Mutating a nanobody against ribosomal protein bL21

The target was bL21, a protein of the large ribosomal subunit, from the Microgenomates group of bacteria.

Target sequence: MKYAIIATSGTQYKIEENQIITVDKLEGEKDSTGKITSILLVVDDDKIEIGNPTVKNATVEYQIINQYQGDKVRVSKFKAKSRYRKTMGFRAQLTDIKIIKINL

The site lay mainly on β-strands. It took in the stretch from Q19 to T22 and the nearby N66, Y68, D96 and K98, with loop residues such as D71 at its edge. The binder was a 126-residue nanobody, numbered sequentially along its chain, as was the target.

Starting nanobody: QVQLQESGGGLVQAGGSLTLSCAVSGLTSSIDLIGWFRQAPGKEREFVAAIRWSLGYTYYTDSVKGRFTISRDNAKNTVFLQMNSLKPEDTAVYYCAARLPGRPYNIMVEDEYNYWGQGTQVTVSS

Backbone model:
Amino acid sequence: MKYAIIATSGTQYKIEENQIITVDKLEGEKDSTGKITSILLVVDDDKIEIGNPTVKNATVEYQIINQYQGDKVRVSKFKAKSRYRKTMGFRAQLTDIKIIKINL
Amino acid sequence: QVQLQESGGGLVQAGGSLTLSCAVSGLTSSIDLIGWFRQAPGKEREFVAAIRWSLGYTYYTDSVKGRFTISRDNAKNTVFLQMNSLKPEDTAVYYCAARLPGRPYNIMVEDEYNYWGQGTQVTVSS
Repeated sequence: MKYAIIATSGTQYKIEENQIITVDKLEGEKDSTGKITSILLVVDDDKIEIGNPTVKNATVEYQIINQYQGDKVRVSKFKAKSRYRKTMGFRAQLTDIKIIKINL
Repeated sequence: QVQLQESGGGLVQAGGSLTLSCAVSGLTSSIDLIGWFRQAPGKEREFVAAIRWSLGYTYYTDSVKGRFTISRDNAKNTVFLQMNSLKPEDTAVYYCAARLPGRPYNIMVEDEYNYWGQGTQVTVSS
């Protein structure tokens, strides 16, 4: 059993090799590779590495699959001082990544 | 609430093809992702393929990439899994599943999916 807990963009994710994860936007083009170094925990069978706060020298390699915006969500916003009323659209900036390898 | 009904399963010879259908009803405008999972006898249920309901992006497990194609009929609430070059190892009960919007962590994990069909049997003979 091999998995890691990573932190990116203020969010934590439990990941395993070969999984496809949707995360908040990461920089890079489709099909390019990257590394995540903010690793909080790695479990590799009997070997457990706990970060303080991160696991030193651990990395997670990934490949970018898609870069996209999520579905539009309507948000009503009021500013009391300005008497401003506006219905605003919001779309999350998202990246799909495939986890290639968890390195200790 | 979302309802899912699979169809199109059956017996096929190795090298053959089948098309599975997943009819989706209920609050379909709220769906983020439709996935196909399969469970072979004595094994855990595993991810096969998924499609983003609105955006149309597709995802495949490595063992089916190049052989299976997931698609959606734009005019209907139906998702298809075209299975070509079938192998005995593809024998399983195939399940359609729907995931509602959120911040998905892992699209290949069955626990991320909120609604499930009852499954359709696919048997590939040698």

All structures and binding effects described here were inferred by computation, and none was observed experimentally.

At the start, the nanobody's CDR2 loop placed R52, L55 and Y57 around target Y68, while its Y59 packed against target I20 and hydrogen bonded to target D96. In CDR3, N106, I107 and M108 ran alongside target residues Q19 to I21. Framework D62 formed a salt bridge with target K98. Each variant was built on the best design so far, called the working design, and compared with it.

1. Against the target, S54G with Y57D made for a much worse predicted binder. Both mutations were in CDR2, where S54 had only grazed target D71 but Y57 had packed against target N66 and Y68. The variant could not be placed reliably, so its new contacts were unknown. Trading an aromatic ring for a short, charged side chain plausibly removed useful packing, although glycine may also have loosened the loop.

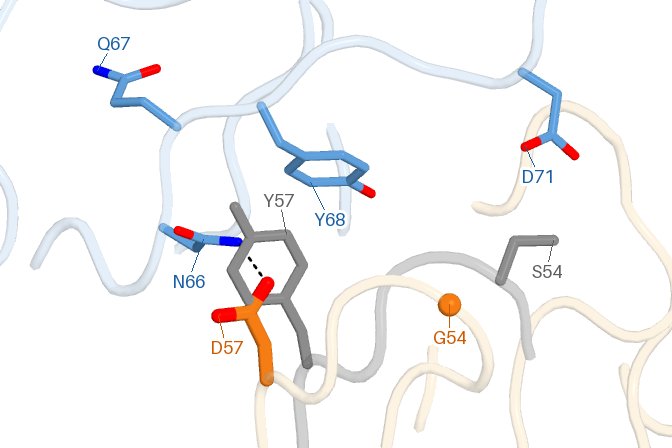
Y57D and S54G are shown near target N66, Y68 and D71, with old side chains in gray, new ones in orange and target residues in blue. Only one of the repeated predictions is pictured each time, with dashes for its possible hydrogen bonds; the text goes by what most predictions agree on, which may be fewer bonds.

2. In silico, the affinity of the R52F, I107V variant fell far below that of the working design. R52, in CDR2, had hydrogen bonded to target T22 and Y68 and formed a salt bridge with target D96, none of which a phenylalanine side chain can do. I107, in CDR3, had packed on target I20 and paired with it backbone to backbone. Valine can keep such a backbone bond, making R52F the likelier cause, but no dependable model of the complex emerged to check this.

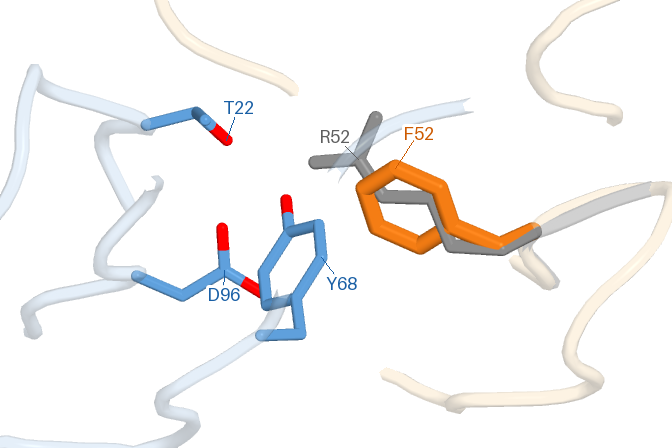
R52F is shown with target T22, Y68 and D96, the variant overlaid on the earlier pose.

3. The L55A, R103F variant was predicted to bind the target worse. L55, in CDR2, had rested against target Y68, whereas R103, in CDR3, had no lasting contact. The new binding position was uncertain. Alanine was probably too short to cover the tyrosine ring, though an effect of R103F on the shape of CDR3 could not be excluded.

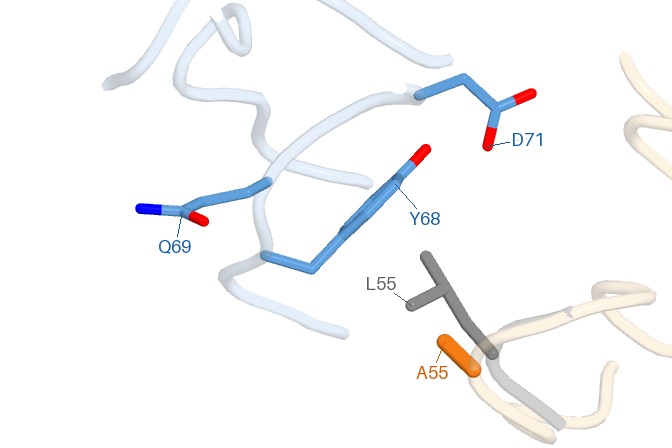
L55A is shown beside target Y68, Q69 and D71.

4. Against the target, R52F with N106K made for a far poorer binder in the prediction, and the complex had no well-defined arrangement. The polar bonds of binder R52 were again given up. N106, in CDR3, had hydrogen bonded to target Q19 and packed on Q19 and I21, and a long, charged lysine may have been a poor substitute for its compact amide. Either mutation could have accounted for the loss.

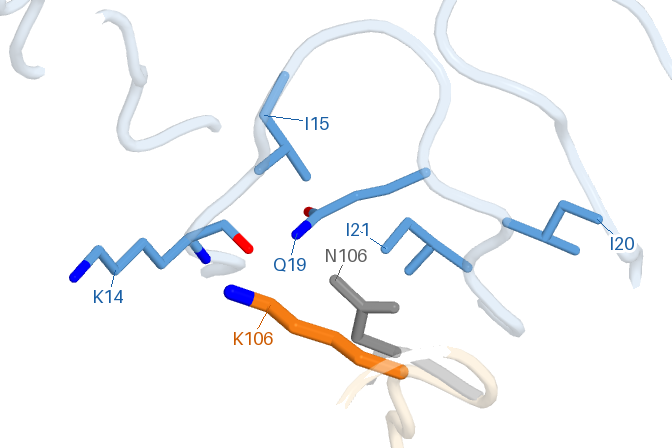
N106K is shown with target K14, Q19 and I21, the variant superimposed on the earlier pose.

5. In silico, the affinity of the S54N, Y105H variant was on par with that of the working design. At CDR2 position 54, asparagine brushed target D71 just as serine had. In CDR3, Y105 had lightly touched target Y13 and I20 to T22, while H105 packed on Y13 and made a backbone hydrogen bond with T22. These firmer contacts brought no clear gain, so the starting nanobody remained the working design.

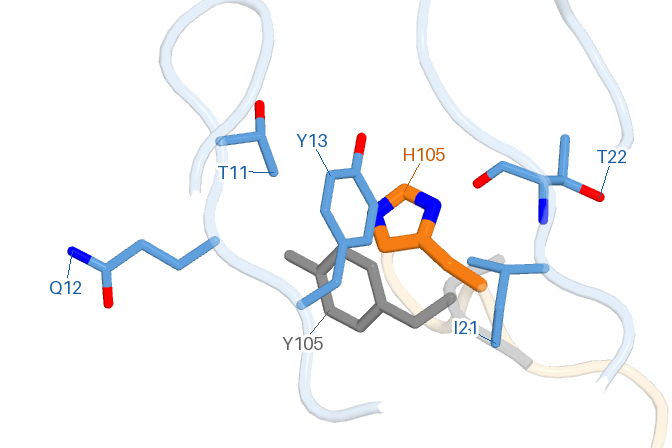
Y105H is shown near target Y13, I21 and T22.

6. The R52K, P104I, V109R variant was expected to bind the target worse. Lysine kept the positive charge at binder position 52 but lacked arginine's flat guanidinium group, which can donate hydrogen bonds in several directions. That suggested charge alone might not satisfy target T22, Y68 and D96. However, the CDR3 residues P104 and V109, which had skimmed target T22 and Q19 respectively, changed too, and no trustworthy complex was available to separate the effects.

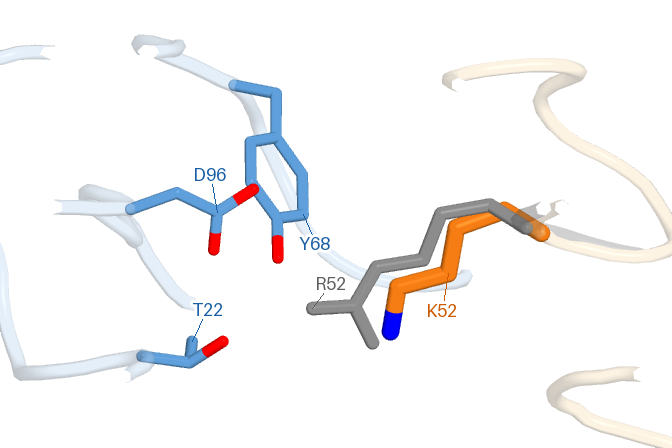
R52K is shown with target T22, Y68 and D96.

7. Against the target, L55N with P104W made for a much weaker modelled binder, whose placement was unresolved. Asparagine put a polar amide where the CDR2 leucine had packed on target Y68. As with alanine earlier, lost hydrophobic contact was a reasonable explanation. Tryptophan also added considerable bulk to CDR3 where proline had only just reached target T22, and may have crowded the interface.

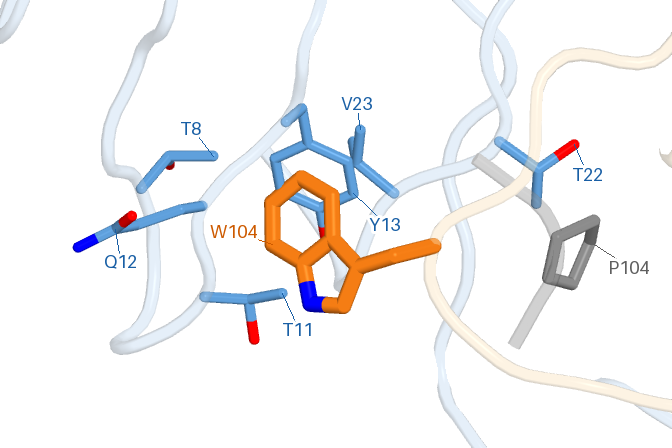
P104W is shown near target T11, Y13, T22 and V23, the variant overlaid on the earlier pose.

8. In silico, the affinity of the I107F, M108I variant declined steeply relative to the working design. These CDR3 neighbors had both packed on target I20, with M108 also lying against target Q19. The replacements were still hydrophobic, yet the variant found no convincing position. Shape therefore seemed to matter: a large ring at 107 or a β-branched side chain at 108 may have disturbed the close approach needed for backbone pairing.

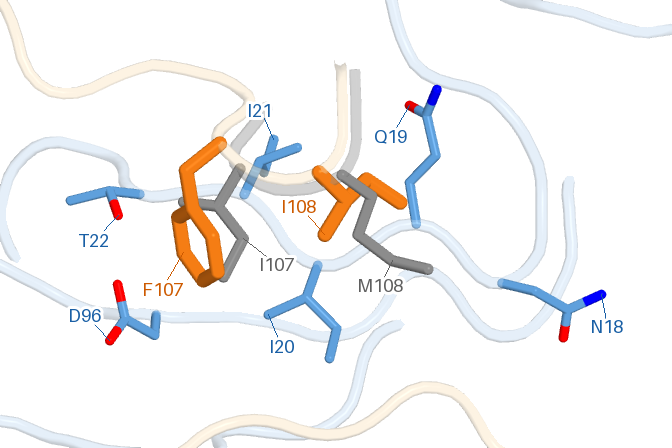
I107F and M108I are shown along target N18 to T22, with target D96.

9. The D32T, S54R variant was predicted to bind the target better, and it became the working design. In CDR1, D32 had made no stable contact, while T32 lightly touched target D71. In CDR2, R54 grazed that same aspartate, as serine had. Removing a negative charge and adding a positive one near an acidic residue may have helped electrostatically. Binder Y105 also gained packing on target I21 and a hydrogen bond to the backbone of target K14, so part of the benefit may have been indirect.

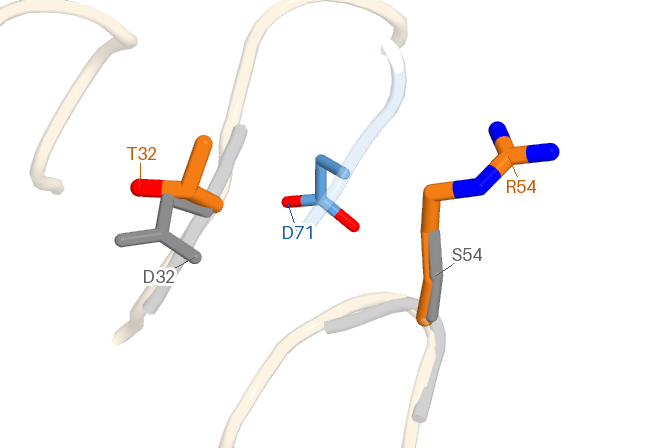
S54R and D32T are shown with target D71.

10. Against the target, T28I with P104H made for a better predicted binder, and both mutations were carried forward. Neither position 28 in CDR1 nor position 104 in CDR3 held a consistent contact before or after the change. The contacts therefore did not explain the gain, although replacing a proline can alter the shapes available to a loop.

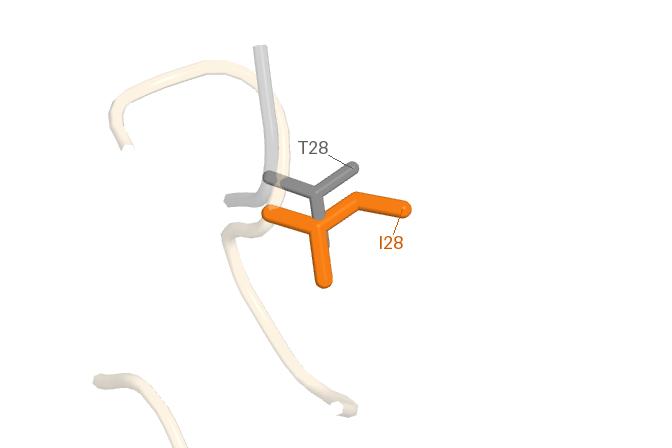
T28I is shown, with no target residue close enough to be drawn.

11. In silico, the affinity of the P101R, E112D variant improved over the working design, which it replaced. Both CDR3 positions had been out of regular contact. R101 now just reached target V73, while D112 stayed clear. The backbone hydrogen bond between binder I107 and target I20, present at the start but since lapsed, returned. The mutations may thus have helped CDR3 settle against the target strand.

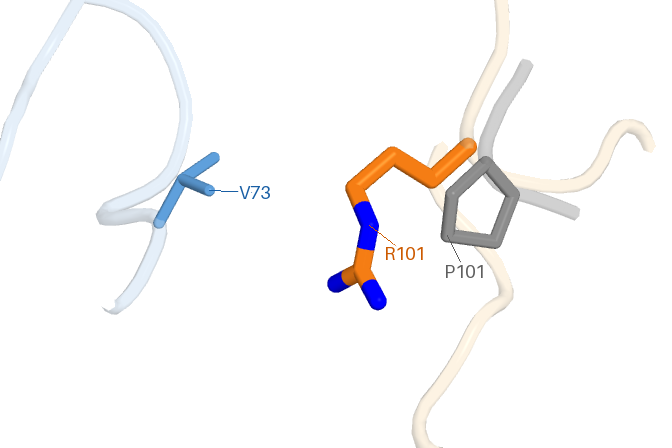
P101R is shown near target V73.

12. The R52F, N106M, M108Y variant was computed to bind the target far worse, with no reliable binding position. It gave up the bonds from binder R52 to target T22, Y68 and D96, and the hydrogen bond from binder N106 to target Q19. It also put a bulky ring where M108 had fitted against target Q19 and I20. Every variant containing R52F had fared badly, though always alongside other mutations.

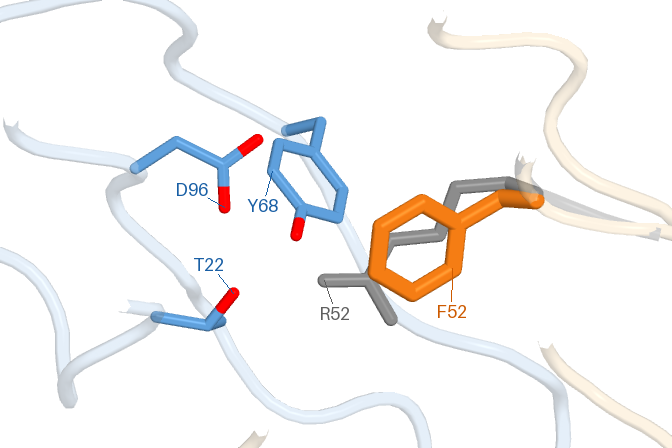
R52F is shown with target T22, Y68 and D96, the variant laid over the earlier pose.

13. Against the target, Y57F with V109L made for an essentially unchanged predicted binder, and neither mutation was kept. F57 packed on target N66 and Y68 just as tyrosine had. Taken with the Y57D variant, this suggested that the ring mattered more than its hydroxyl. In CDR3, L109 lost valine's slight touch on target Q19, and in CDR2, L55 lost packing on target G70, at no evident net cost.

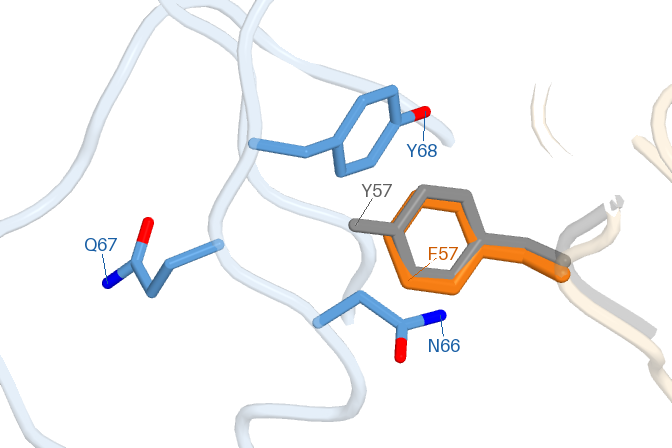
Y57F is shown beside target N66, Q67 and Y68.

14. In silico, the affinity of the R101Y, M108A variant dropped far below that of the working design. This time the new CDR3 contacts could be read. Y101 packed on and hydrogen bonded to target D71, where arginine had merely brushed target V73, and framework K65 no longer sat close to the like-charged target K98. Both changes looked favorable, but A108 lost all of methionine's packing on target Q19 and I20. That loss was the most plausible cause, although removing the charge of R101 may have contributed.

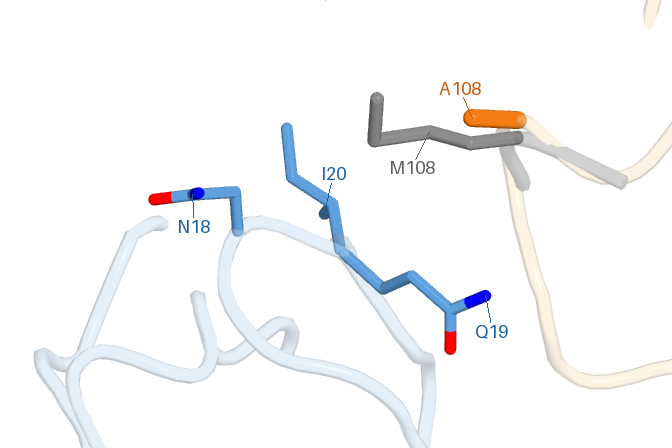
M108A is shown beside target N18, Q19 and I20.

15. The R99I, Y105I, V109L variant was predicted to bind the target better, and became the working design. All three mutations were in CDR3. Position 99 had no persistent contact either way, and position 109 shifted its light touch from target Q19 to K14. I105 gave up tyrosine's packing on target Y13 and I21 and its hydrogen bond to the K14 backbone, but kept the backbone bond with target T22.

Elsewhere, binder T32 gained a hydrogen bond to target D71, and binder R54 bonded to the backbone of target Q69 and G70, while binder L55 lost its packing on G70. The nanobody may have reseated slightly in favor of these polar contacts, though no single mutation could be credited.

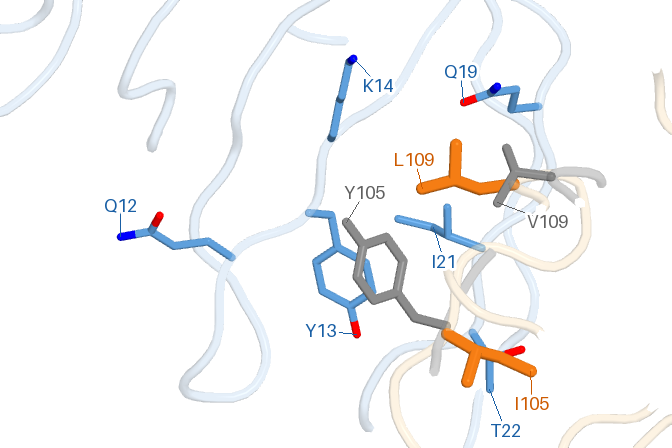
Y105I and V109L are shown near target Y13, K14, Q19, I21 and T22.

16. Against the target, I107Y with M108L made for a much worse predicted binder, which could not be positioned with confidence. The backbone pairing of binder I107 with target I20, and the packing of M108 on target Q19 and I20, were again at stake. As in variant 8, an aromatic ring at 107 came with a branched side chain at 108, and either could have spoiled the fit.

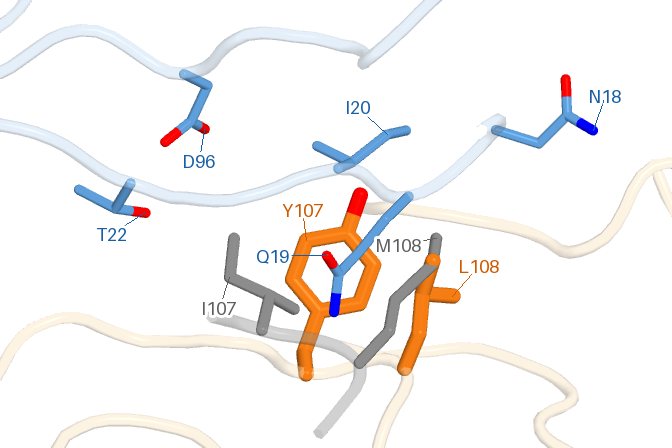
I107Y and M108L are shown with target Q19, I20, T22 and D96.

The best design overall was variant 15, which carried T28I, D32T, S54R, R99I, P101R, P104H, Y105I, V109L and E112D. Its predicted binding was far better than that of the starting nanobody, and its interface was modelled with confidence.

Final nanobody: QVQLQESGGGLVQAGGSLTLSCAVSGLISSITLIGWFRQAPGKEREFVAAIRWRLGYTYYTDSVKGRFTISRDNAKNTVFLQMNSLKPEDTAVYYCAAILRGRHINIMLEDDYNYWGQGTQVTVSS

In the final model, binder R54 formed a salt bridge with target D71, though it also lay near the like-charged target R91. Binder H104, out of contact when introduced, hydrogen bonded to target D24 and packed on S9, T11, Y13, V23 and D24.

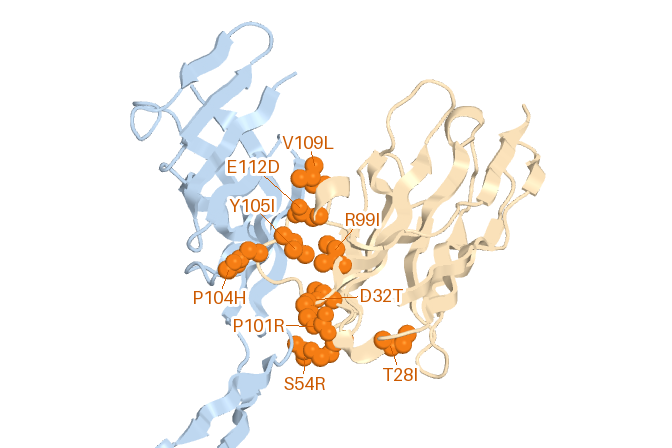
The final complex is shown with the target in pale blue, the nanobody in pale orange and the side chains that differ from the start as orange spheres.

For this target, the predictions favored a CDR3 that paired its backbone with target I20 and T22, with a compact amide at binder position 106, isoleucine at 107 and a long, flexible methionine at 108. In CDR2 they favored arginine at 52 to bridge target T22, Y68 and D96, with leucine at 55 and an aromatic ring at 57 packing on Y68. Binder Y59 and D62 contacted target D96 and K98 respectively, but were never varied.

The predicted gains came from positions around this core, including threonine at 32 and arginine at 54 facing target D71, and histidine at 104. Position 105 accepted quite different side chains. The changes to avoid were replacing R52 or N106, shortening or adding polarity at 55 and 57, placing a ring at 107, and trimming or reshaping M108. Because mutations always came in groups, each of these preferences remained an inference.